Student: The target is the uncharacterized acetyltransferase L280 from Acanthamoeba polyphaga mimivirus: MTNITVLEQLMQSFLSEYTFSNRDYFQIKSEPPKFDPDIILSKTFQNKYGICMDLNYAFSHVLKKHGFNCYLVKAFEKKSDGQFYDIYHLTIIVIINGCKYLADVGFGKYFSKPVILKNGVTVDKIRVEVPNMKNNENIYNILSHNKFIVQIKDSPLLSISDINDNYQNFFKAGPYDLPLCRKPYDRIYDQKVGDYIIPQKVEK

The starting binder is a nanobody: QLQLVESGGGLVQAGGSMRLSCAASGSISKYSMGWHRQAPGKQRELVAAIAFGLPSYDDSVKGRFTISRDNTKNTVYLQMNSLKVEDTAVYYCARSRIVDPDYDYWGQGTQVTVSS

Computed backbone of the complex, before any changes:
């Protein structure tokens, strides 16, 4: 029996209960919101939705409550010209028996299970590649069906100030900076379908 | 309102064993249960948790402590073997929803004292 089985079951339970939603971005009136941990945790656990930072921060607390060693890191997307740019995505690395795992419950697609961060390993169609960089072993490229998804930089964000800066930058971004700033996007993981779906709404 | 009542603490010599029990006044089967401890002058720390019928342990107790549960008796156990003086603390039982941030019910605690 391994802690990885508990991690997988925690991810499945969280993903089935919480919706990825960028709706708050479209409801900003004047100032970008601050990342206040108590407020963010309370709202996320009560409302059952959020963006990557809301969901992954909340899930990191669920993990720590269960005794997991974990921390938040940044992930970057790749432009068509090959350059990486900041999408303000925060995700979770979990350490189990000296091995590092990606435990992302806030991306809104692709991820549904822990992914071991080892070069060349595939978990549920998610492949990890360590770039052949001479001086940088803490970089992980994440692919799905051979399509590049994100690059993860394994450099922990340890302060609330760093998380807040990242949070405010997302809410300051415009529709030409990030695709998520263009229109509402809601997704929840459905275990029966085995994929992310659009949440069903109750009609009045 | 759920109540959690710990029992089984006391004095034990180093190298000895002790079993703690936590009786709940309601169902625990769909919840995460945890044992925490607080030594004098220290912060309360997680010792062991059980969720989905699967245990997890702090590194300081791994291989020495075993958490288990009996859902028919609404009781959680902590078997402590090879006790050390540094295991001396008040031990607390707690319950939470599995994907909630905090434990929402706590017991009163039971003292465990390990003498050299």
């Amino acid at each position: 029996m391994t802690n990885i089985t508990v991690l997988e079951q925690l991810m499945q339970s969280f993903l089935s209960e919480y919706t990825f939603s960028n709706r708050d971005y479209f409801q900003i009136k004047s100032e970008p919101p601050k990342f206040d941990p108590d407020i963010i945790l309370s709202k996320t656990f009560q409302n059952k939705y959020g963006i990557c930072m809301d969901l992954n921060y909340a899930f990191s607390h669920v993990l720590k409550k269960h005794g997991f060693n974990c921390y938040l890191v940044k992930a970057f997307e790749k432009k068509s010209d090959g350059q990486f740019y900041d999408i303000y995505h925060l995700t979770i690395i979990v350490i189990i028996n000296g091995c590092k795992y990606l435990a992302d419950v806030g991306f809104g697609k692709y991820f549904s299970k822990p992914v071991i961060l080892k070069n060349g390993v595939t978990v549920d169609k998610i492949r990890v590649e360590v770039p052949n960089m001479k001086n940088n072993e803490n970089i992980y490229n994440i692919l799905s069906h051979n399509k590049f998804i994100v690059q993860i930089k394994d450099s922990p964000l340890l302060s609330i100030s760093d998380i807040n800066d990242n949070y405010q930058n997302f809410f300051k971004a415009g529709p030409y900076d990030l695709p998520l700033c263009r229109k509402p996007y809601d997704r929840i993981y459905d275990q029966k379908v085995g994929d992310y779906i659009i949440p069903q709404k109750v009609e009045k | 309102q759920l109540q959690l009542v710990e029992s089984g603490g006391g004095l034990v010599q180093a190298g000895g064993s002790m079993r703690l029990s936590c009786a709940a006044s309601g169902s625990i089967s769909k919840y995460s249960m945890g044992w925490h401890r607080q030594a004098p002058g220290k912060q309360r720390e997680l010792v062991a948790a059980i969720a989905f019928g699967l245990p997890s342990y702090d590194d300081s107790v791994k291989g020495r402590f075993t958490i288990s549960r009996d859902n028919t008796k609404n009781t959680v156990y902590l078997q402590m073997n090879s006790l050390k003086v540094e295991d001396t603390a008040v031990y607390y039982c707690a319950r939470s929803r599995i994907v909630d941030p905090d434990y929402d019910y706590w017991g009163q605690g039971t003292q465990v004292t390990v003498s050299s």

How does it sit on the target?

Tutor: It has no reliable placement. All structures and effects on binding here are a prediction model's presumably reasonable guesses, not measurements. Numbering is sequential along each chain, with no antibody scheme. Each design is built on and compared with the best so far, called the reference.

Student: Design 1 makes R97W, V99N and D100F in the binder's CDR3. What happens?

Tutor: It scores below the starting design. Trading two charged side chains for aromatics and a valine for an amide leaves the nanobody unplaced, so no contacts explain the drop.

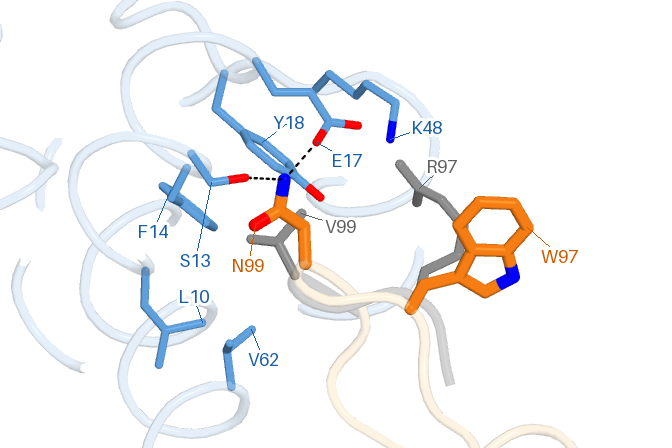
V99N and R97W are shown with old side chains in gray, new ones in orange and target residues, including F14, E17 and K48, in blue. Throughout, dashed lines are the polar contacts of just the one model drawn; a bond that most other predictions lack is treated as absent in the text.

Student: Design 2 changes the same loop with I98Q, V99Y and Y103W.

Tutor: This one underperforms the reference in silico. Its position is also uncertain, and the three effects cannot be separated.

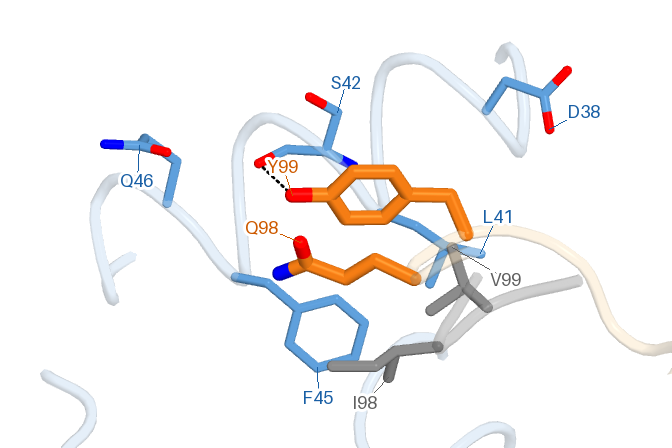
V99Y and I98Q appear near target L41, F45 and Q46, with the old binder laid onto the new pose.

Student: What about design 3, with L54W in CDR2 and S96Q and V99M in CDR3?

Tutor: It is expected to be a weaker binder. All three side chains grow, but no definite interface emerges.

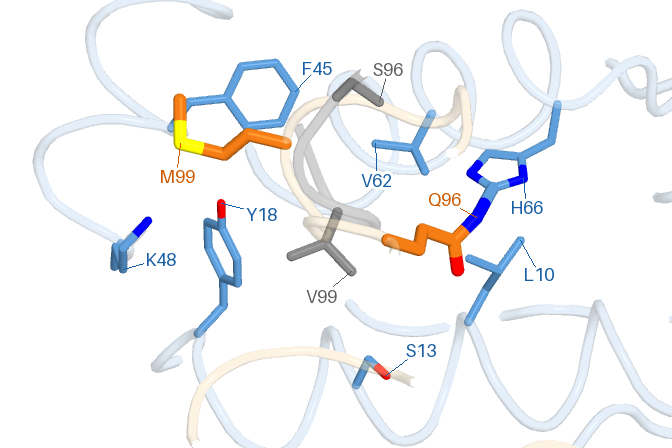
V99M and S96Q are drawn with target L10, Y18, F45 and H66.

Student: Design 4 combines L54R, S96A and P101L.

Tutor: It scores below the start, again without a dependable pose to interpret. The starting design remains the reference.

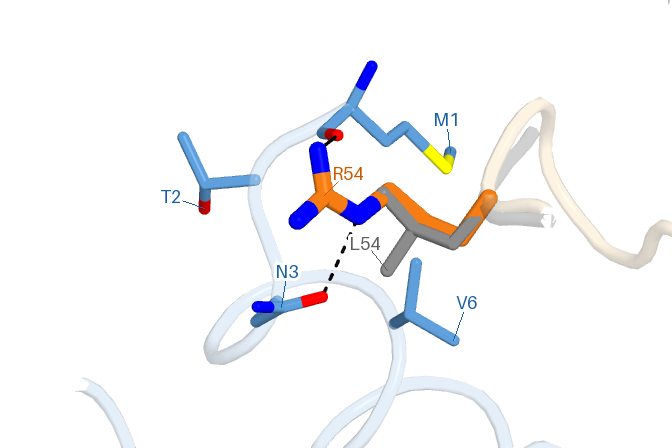
L54R is shown by target M1, N3 and V6, with the old binder superimposed on the new pose.

Student: And design 5, with L54R alone?

Tutor: The old leucine has no contacts that can be assigned. This design is predicted to bind far more tightly and becomes the reference. R54 hydrogen-bonds to target N3 and the backbone of H66, and lies against V6 and F68. Arginine probably suits this mixed patch because its hydrocarbon stem covers nonpolar surface while its tip donates hydrogen bonds.

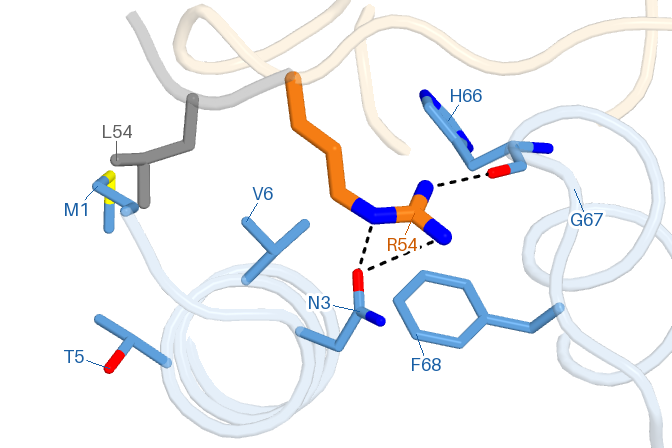
L54R is seen among target N3, V6, H66 and F68.

Student: Design 6 carries A51T, F52N and I98Q. What do the old residues touch?

Tutor: In CDR2, A51 grazes target H66, and F52 rests on target M1, V6, Q9 and L10. I98 lightly brushes target L10, V62, K65 and H66. The design scores far below the reference and loses its defined placement. Removing an aromatic ring from a largely hydrophobic surface is a plausible cause, though F52N is not isolated.

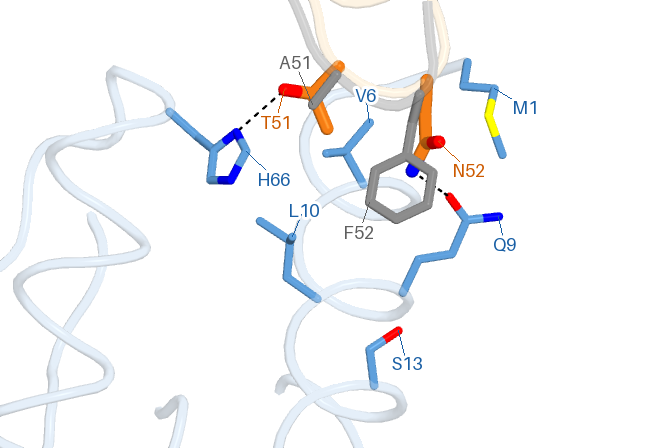
F52N and A51T are shown with target M1, V6, L10 and H66.

Student: Design 7 makes only P101L.

Tutor: P101 contacts target F45 and V62. The result is about level with the reference, so the mutation is not kept. L101 meets target F45, H61 and K65, while contacts elsewhere are both gained and lost. Design 4 differs from this one only by S96A, which suggests that the binder's S96 matters.

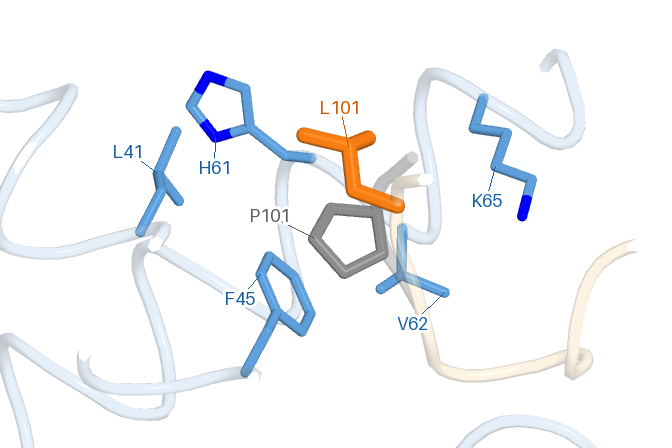
P101L appears beside target F45, H61, V62 and K65.

Student: What does D100Y do in design 8?

Tutor: D100 forms a salt bridge with target K48, touches F45 and hydrogen-bonds through its backbone to K65, though it sits near the like charge of target E17. With tyrosine, predicted binding is far weaker and the pose becomes uncertain. Losing the salt bridge, or having to fit a bulky ring, may outweigh any relief from repulsion.

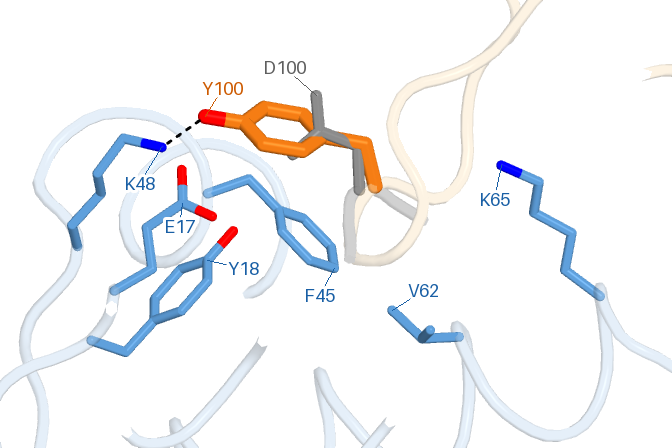
D100Y is drawn with target E17, F45, K48 and K65.

Student: Design 9 swaps one positive residue for another, R54K.

Tutor: R54 links target N3 to the H66 backbone while covering V6 and F68. The lysine version underperforms by a wide margin in silico and has no settled position. Charge alone seems insufficient: arginine's flat, branched tip can span separate hydrogen-bond acceptors more readily than lysine's amine.

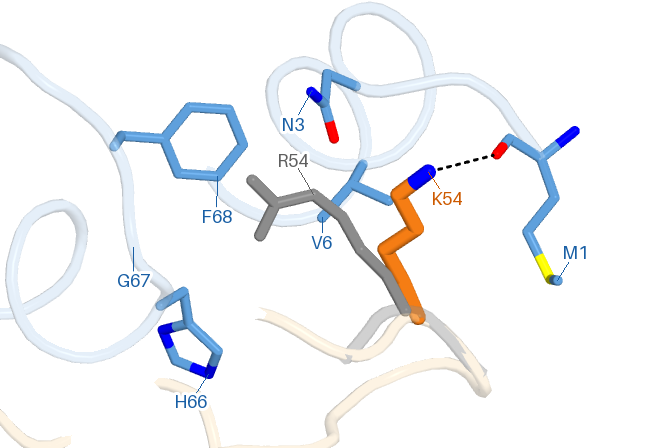
R54K is shown among target N3, V6, H66 and F68.

Student: Design 10 joins R54K to P55T and V99L.

Tutor: R54 starts with those same contacts, P55 has no persistent partner, and V99 lies on target S13 and F14. The design scores below the reference, though less severely than design 9. K54 bonds to target N3 and touches V6, G67 and F68, but lacks the bond to the H66 backbone. T55 stays free, L99 adds target E17, and binder F52 loses target Q9 and L10. P55T, V99L or both apparently cushion the loss of arginine.

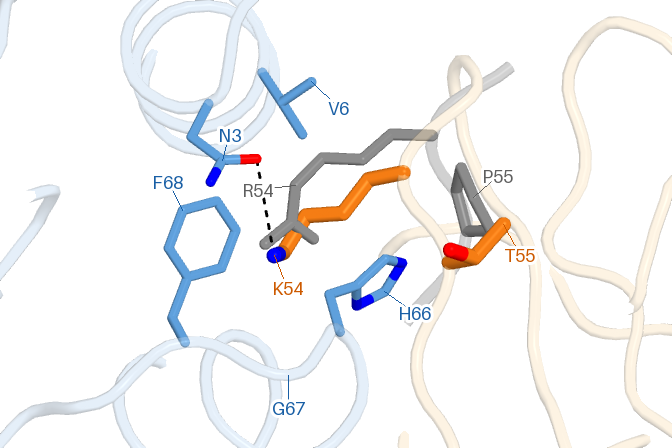
R54K and P55T appear with target N3, V6, G67 and F68.

Student: How does design 11 fare, with S56T, R97Y and V99S?

Tutor: S56, in CDR2, hydrogen-bonds to the target's H66 backbone. R97 makes a salt bridge with target E17, sits near the like-charged K48 and bonds through its backbone to K65. V99 covers target S13 and F14. The design is expected to be a much weaker binder, and it cannot be placed reliably. Giving up a charge pair and a hydrophobic contact together may be responsible.

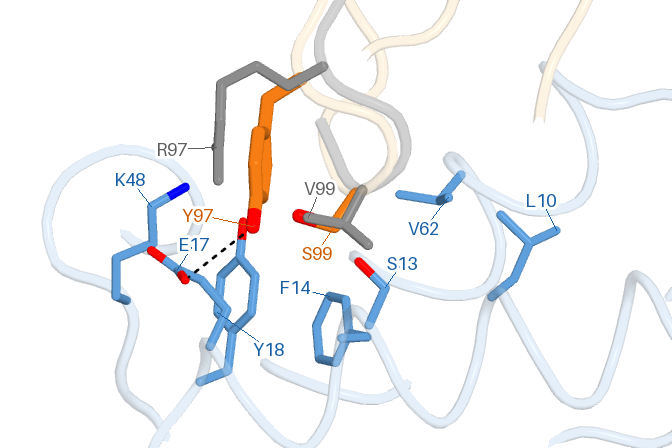
V99S and R97Y are seen near target S13, F14, E17 and K48.

Student: Design 12 has R54Y, S56T and R97Y.

Tutor: The old side chains provide polar links to target N3, the H66 backbone and E17. This design scores far below the reference, with no trustworthy pose. Tyrosines presumably cannot reproduce the bonds of the arginines, but no single mutation can be blamed.

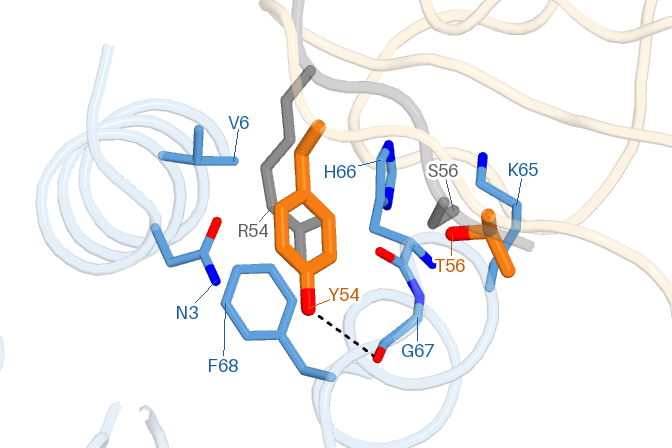
R54Y and S56T are drawn beside target N3, V6, H66 and G67.

Student: Design 13 brings S32T in CDR1 together with S56N and V99L.

Tutor: S32 touches and hydrogen-bonds to target H66, S56 bonds to that residue's backbone, and V99 sits on target S13 and F14. The design outperforms the reference in silico and replaces it, so all three mutations join L54R. T32 keeps the hydrogen bond and contacts target K65, N56 rests on target H66 and G67, and L99 extends to target E17. Slightly larger side chains may fill the interface better, even though binder D100 loses its salt bridge. The credit belongs to the set.

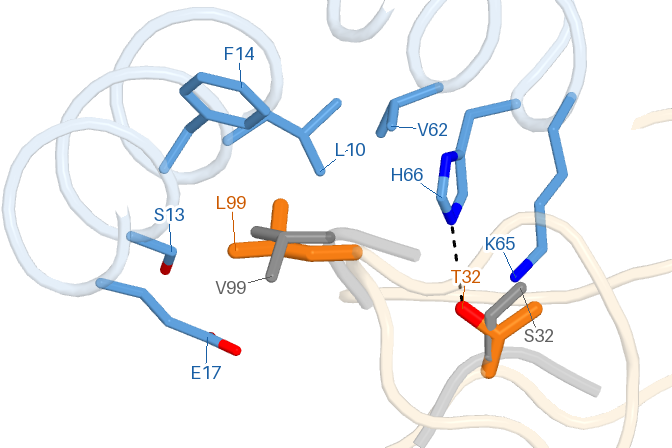
V99L and S32T are shown with target S13, F14, E17, K65 and H66.

Student: Design 14 takes I98Q by itself.

Tutor: I98 only skims target L10, V62, K65 and H66. Predicted binding is about unchanged, and the reference keeps isoleucine. Q98 bonds through its backbone to target K65, while CDR2 exchanges some contacts, including R54's hydrogen bonds, for others. Position 98 seems tolerant, which points toward A51T or F52N as the trouble in design 6, although the background differs.

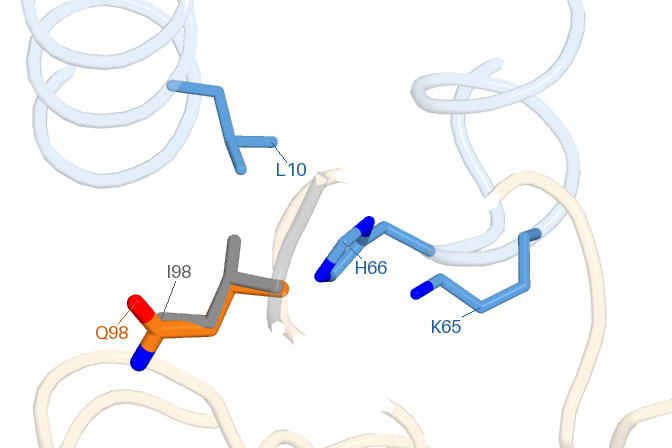
I98Q appears next to target L10, K65 and H66.

Student: Design 15 introduces three aromatics: R54F, S96W and R97Y.

Tutor: R54 bonds to target N3 and the H66 backbone, S96 hydrogen-bonds to target K65, and R97 pairs with target E17. The design is predicted to bind far more weakly. F54 lies on target T5 and V6, and W96 on target K65 and H66, neither making a hydrogen bond. Y97 offers target E17 a hydrogen bond in place of a salt bridge. Aromatic bulk seems a poor substitute for these polar links.

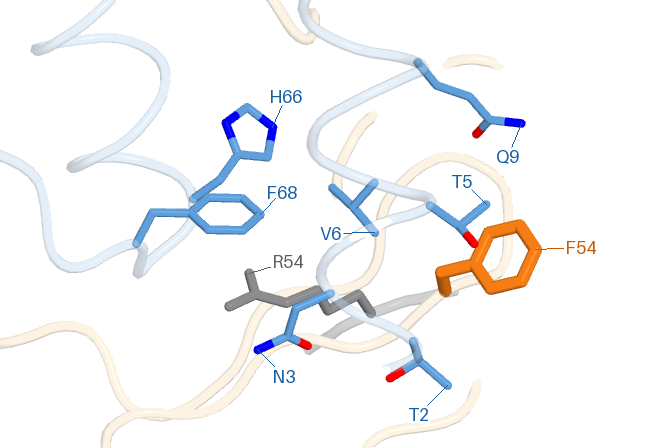
R54F is drawn among target N3, T5, V6 and F68.

Student: What of design 16, with G53D, P101L and D102E?

Tutor: G53 in CDR2 and D102 in CDR3 have no lasting target contacts, and P101 touches target F45. This design scores above the reference and takes its place, with all three mutations carried forward. L101 spreads across target F45, H61, V62 and K65, E102 just reaches target K65, and D53 has no steady partner. Broader packing by leucine may help, but P101L alone makes little difference in design 7, so the other mutations or the changed background probably contribute.

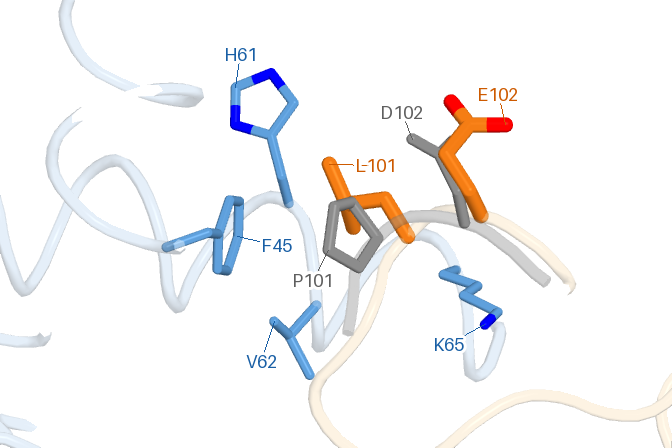
P101L and D102E are seen with target F45, H61, V62 and K65.

Student: Design 17 makes N56L, R97N and L99S.

Tutor: N56 now only brushes target K65, H66 and G67. R97 pairs with target E17, and L99 covers target S13, F14 and E17. The design underperforms greatly in silico. L56 touches target G67, and N97 hydrogen-bonds to target E17. S99 still touches target F14 and forms hydrogen bonds with Y18 and the backbone of S13 and F14. These bonds apparently do not repay the lost salt bridge and leucine packing, though the effects are entangled.

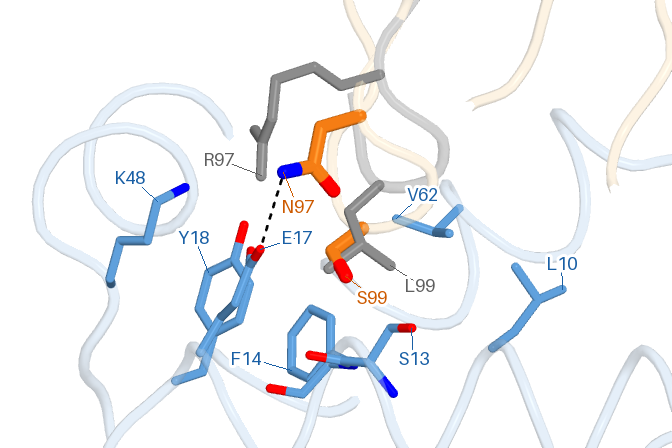
L99S and R97N are shown near target S13, F14, E17 and Y18.

Student: And L99F, in design 18?

Tutor: L99 again starts on target S13, F14 and E17. The phenylalanine version is expected to be a far weaker binder. F99 keeps those partners and adds target Y18 and V62, and binder T32 gains contacts too. However, F52 loses target M1 and V6, and R54 loses its bond to target N3. The larger ring may shift the nanobody at the expense of CDR2.

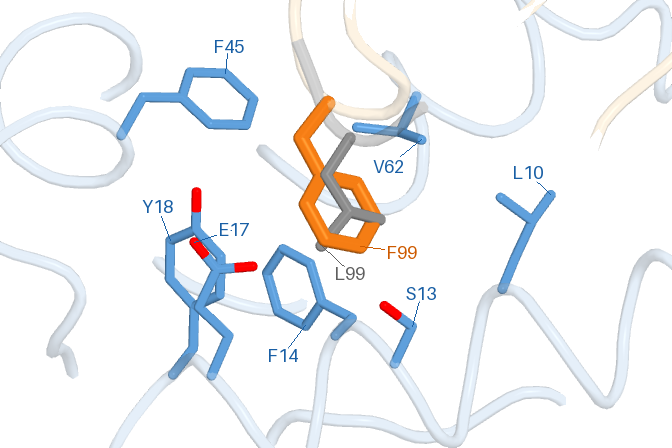
L99F appears among target S13, F14, E17, Y18 and V62.

Student: Which design is best overall?

Tutor: Design 16, which scores far above the start and has a confidently predicted interface. It carries S32T, G53D, L54R, S56N, V99L, P101L and D102E: QLQLVESGGGLVQAGGSMRLSCAASGSISKYTMGWHRQAPGKQRELVAAIAFDRPNYDDSVKGRFTISRDNTKNTVYLQMNSLKVEDTAVYYCARSRILDLEYDYWGQGTQVTVSS

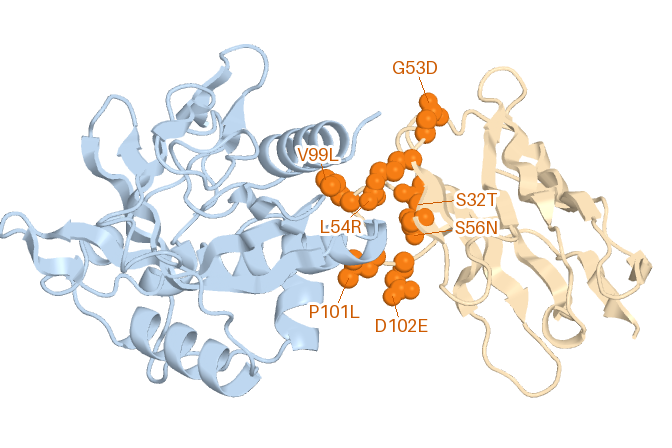
The whole final complex shows the target in pale blue and the binder in pale orange, with side chains that differ from the start as orange spheres.

Student: So what does this target want from a binder?

Tutor: The predictions favor CDR2 and CDR3 jointly holding a mostly helical surface. In CDR2, the clearest preference is arginine at 54, bridging target N3 and the H66 backbone. Beside it, phenylalanine at 52 covers the hydrophobic patch around target V6 and L10.

In CDR3, they favor a small hydrogen-bonding serine at 96 for target K65, arginine at 97 for target E17, and a medium aliphatic side chain at 99 against target S13 and F14. The case for R97 rests on combined mutations. Aspartate is preferred to tyrosine at 100. Leucine fits at 101 against target F45 and H61, and binder Y103 leans on target K65. Position 98 bonds through its backbone and accepts isoleucine or glutamine.

The predictions argue against replacing R54, even with lysine, against removing the hydroxyl at 96, and against large rings at 99 or 100. Extra contacts in one loop are not expected to strengthen binding if they cost the other loop its hold.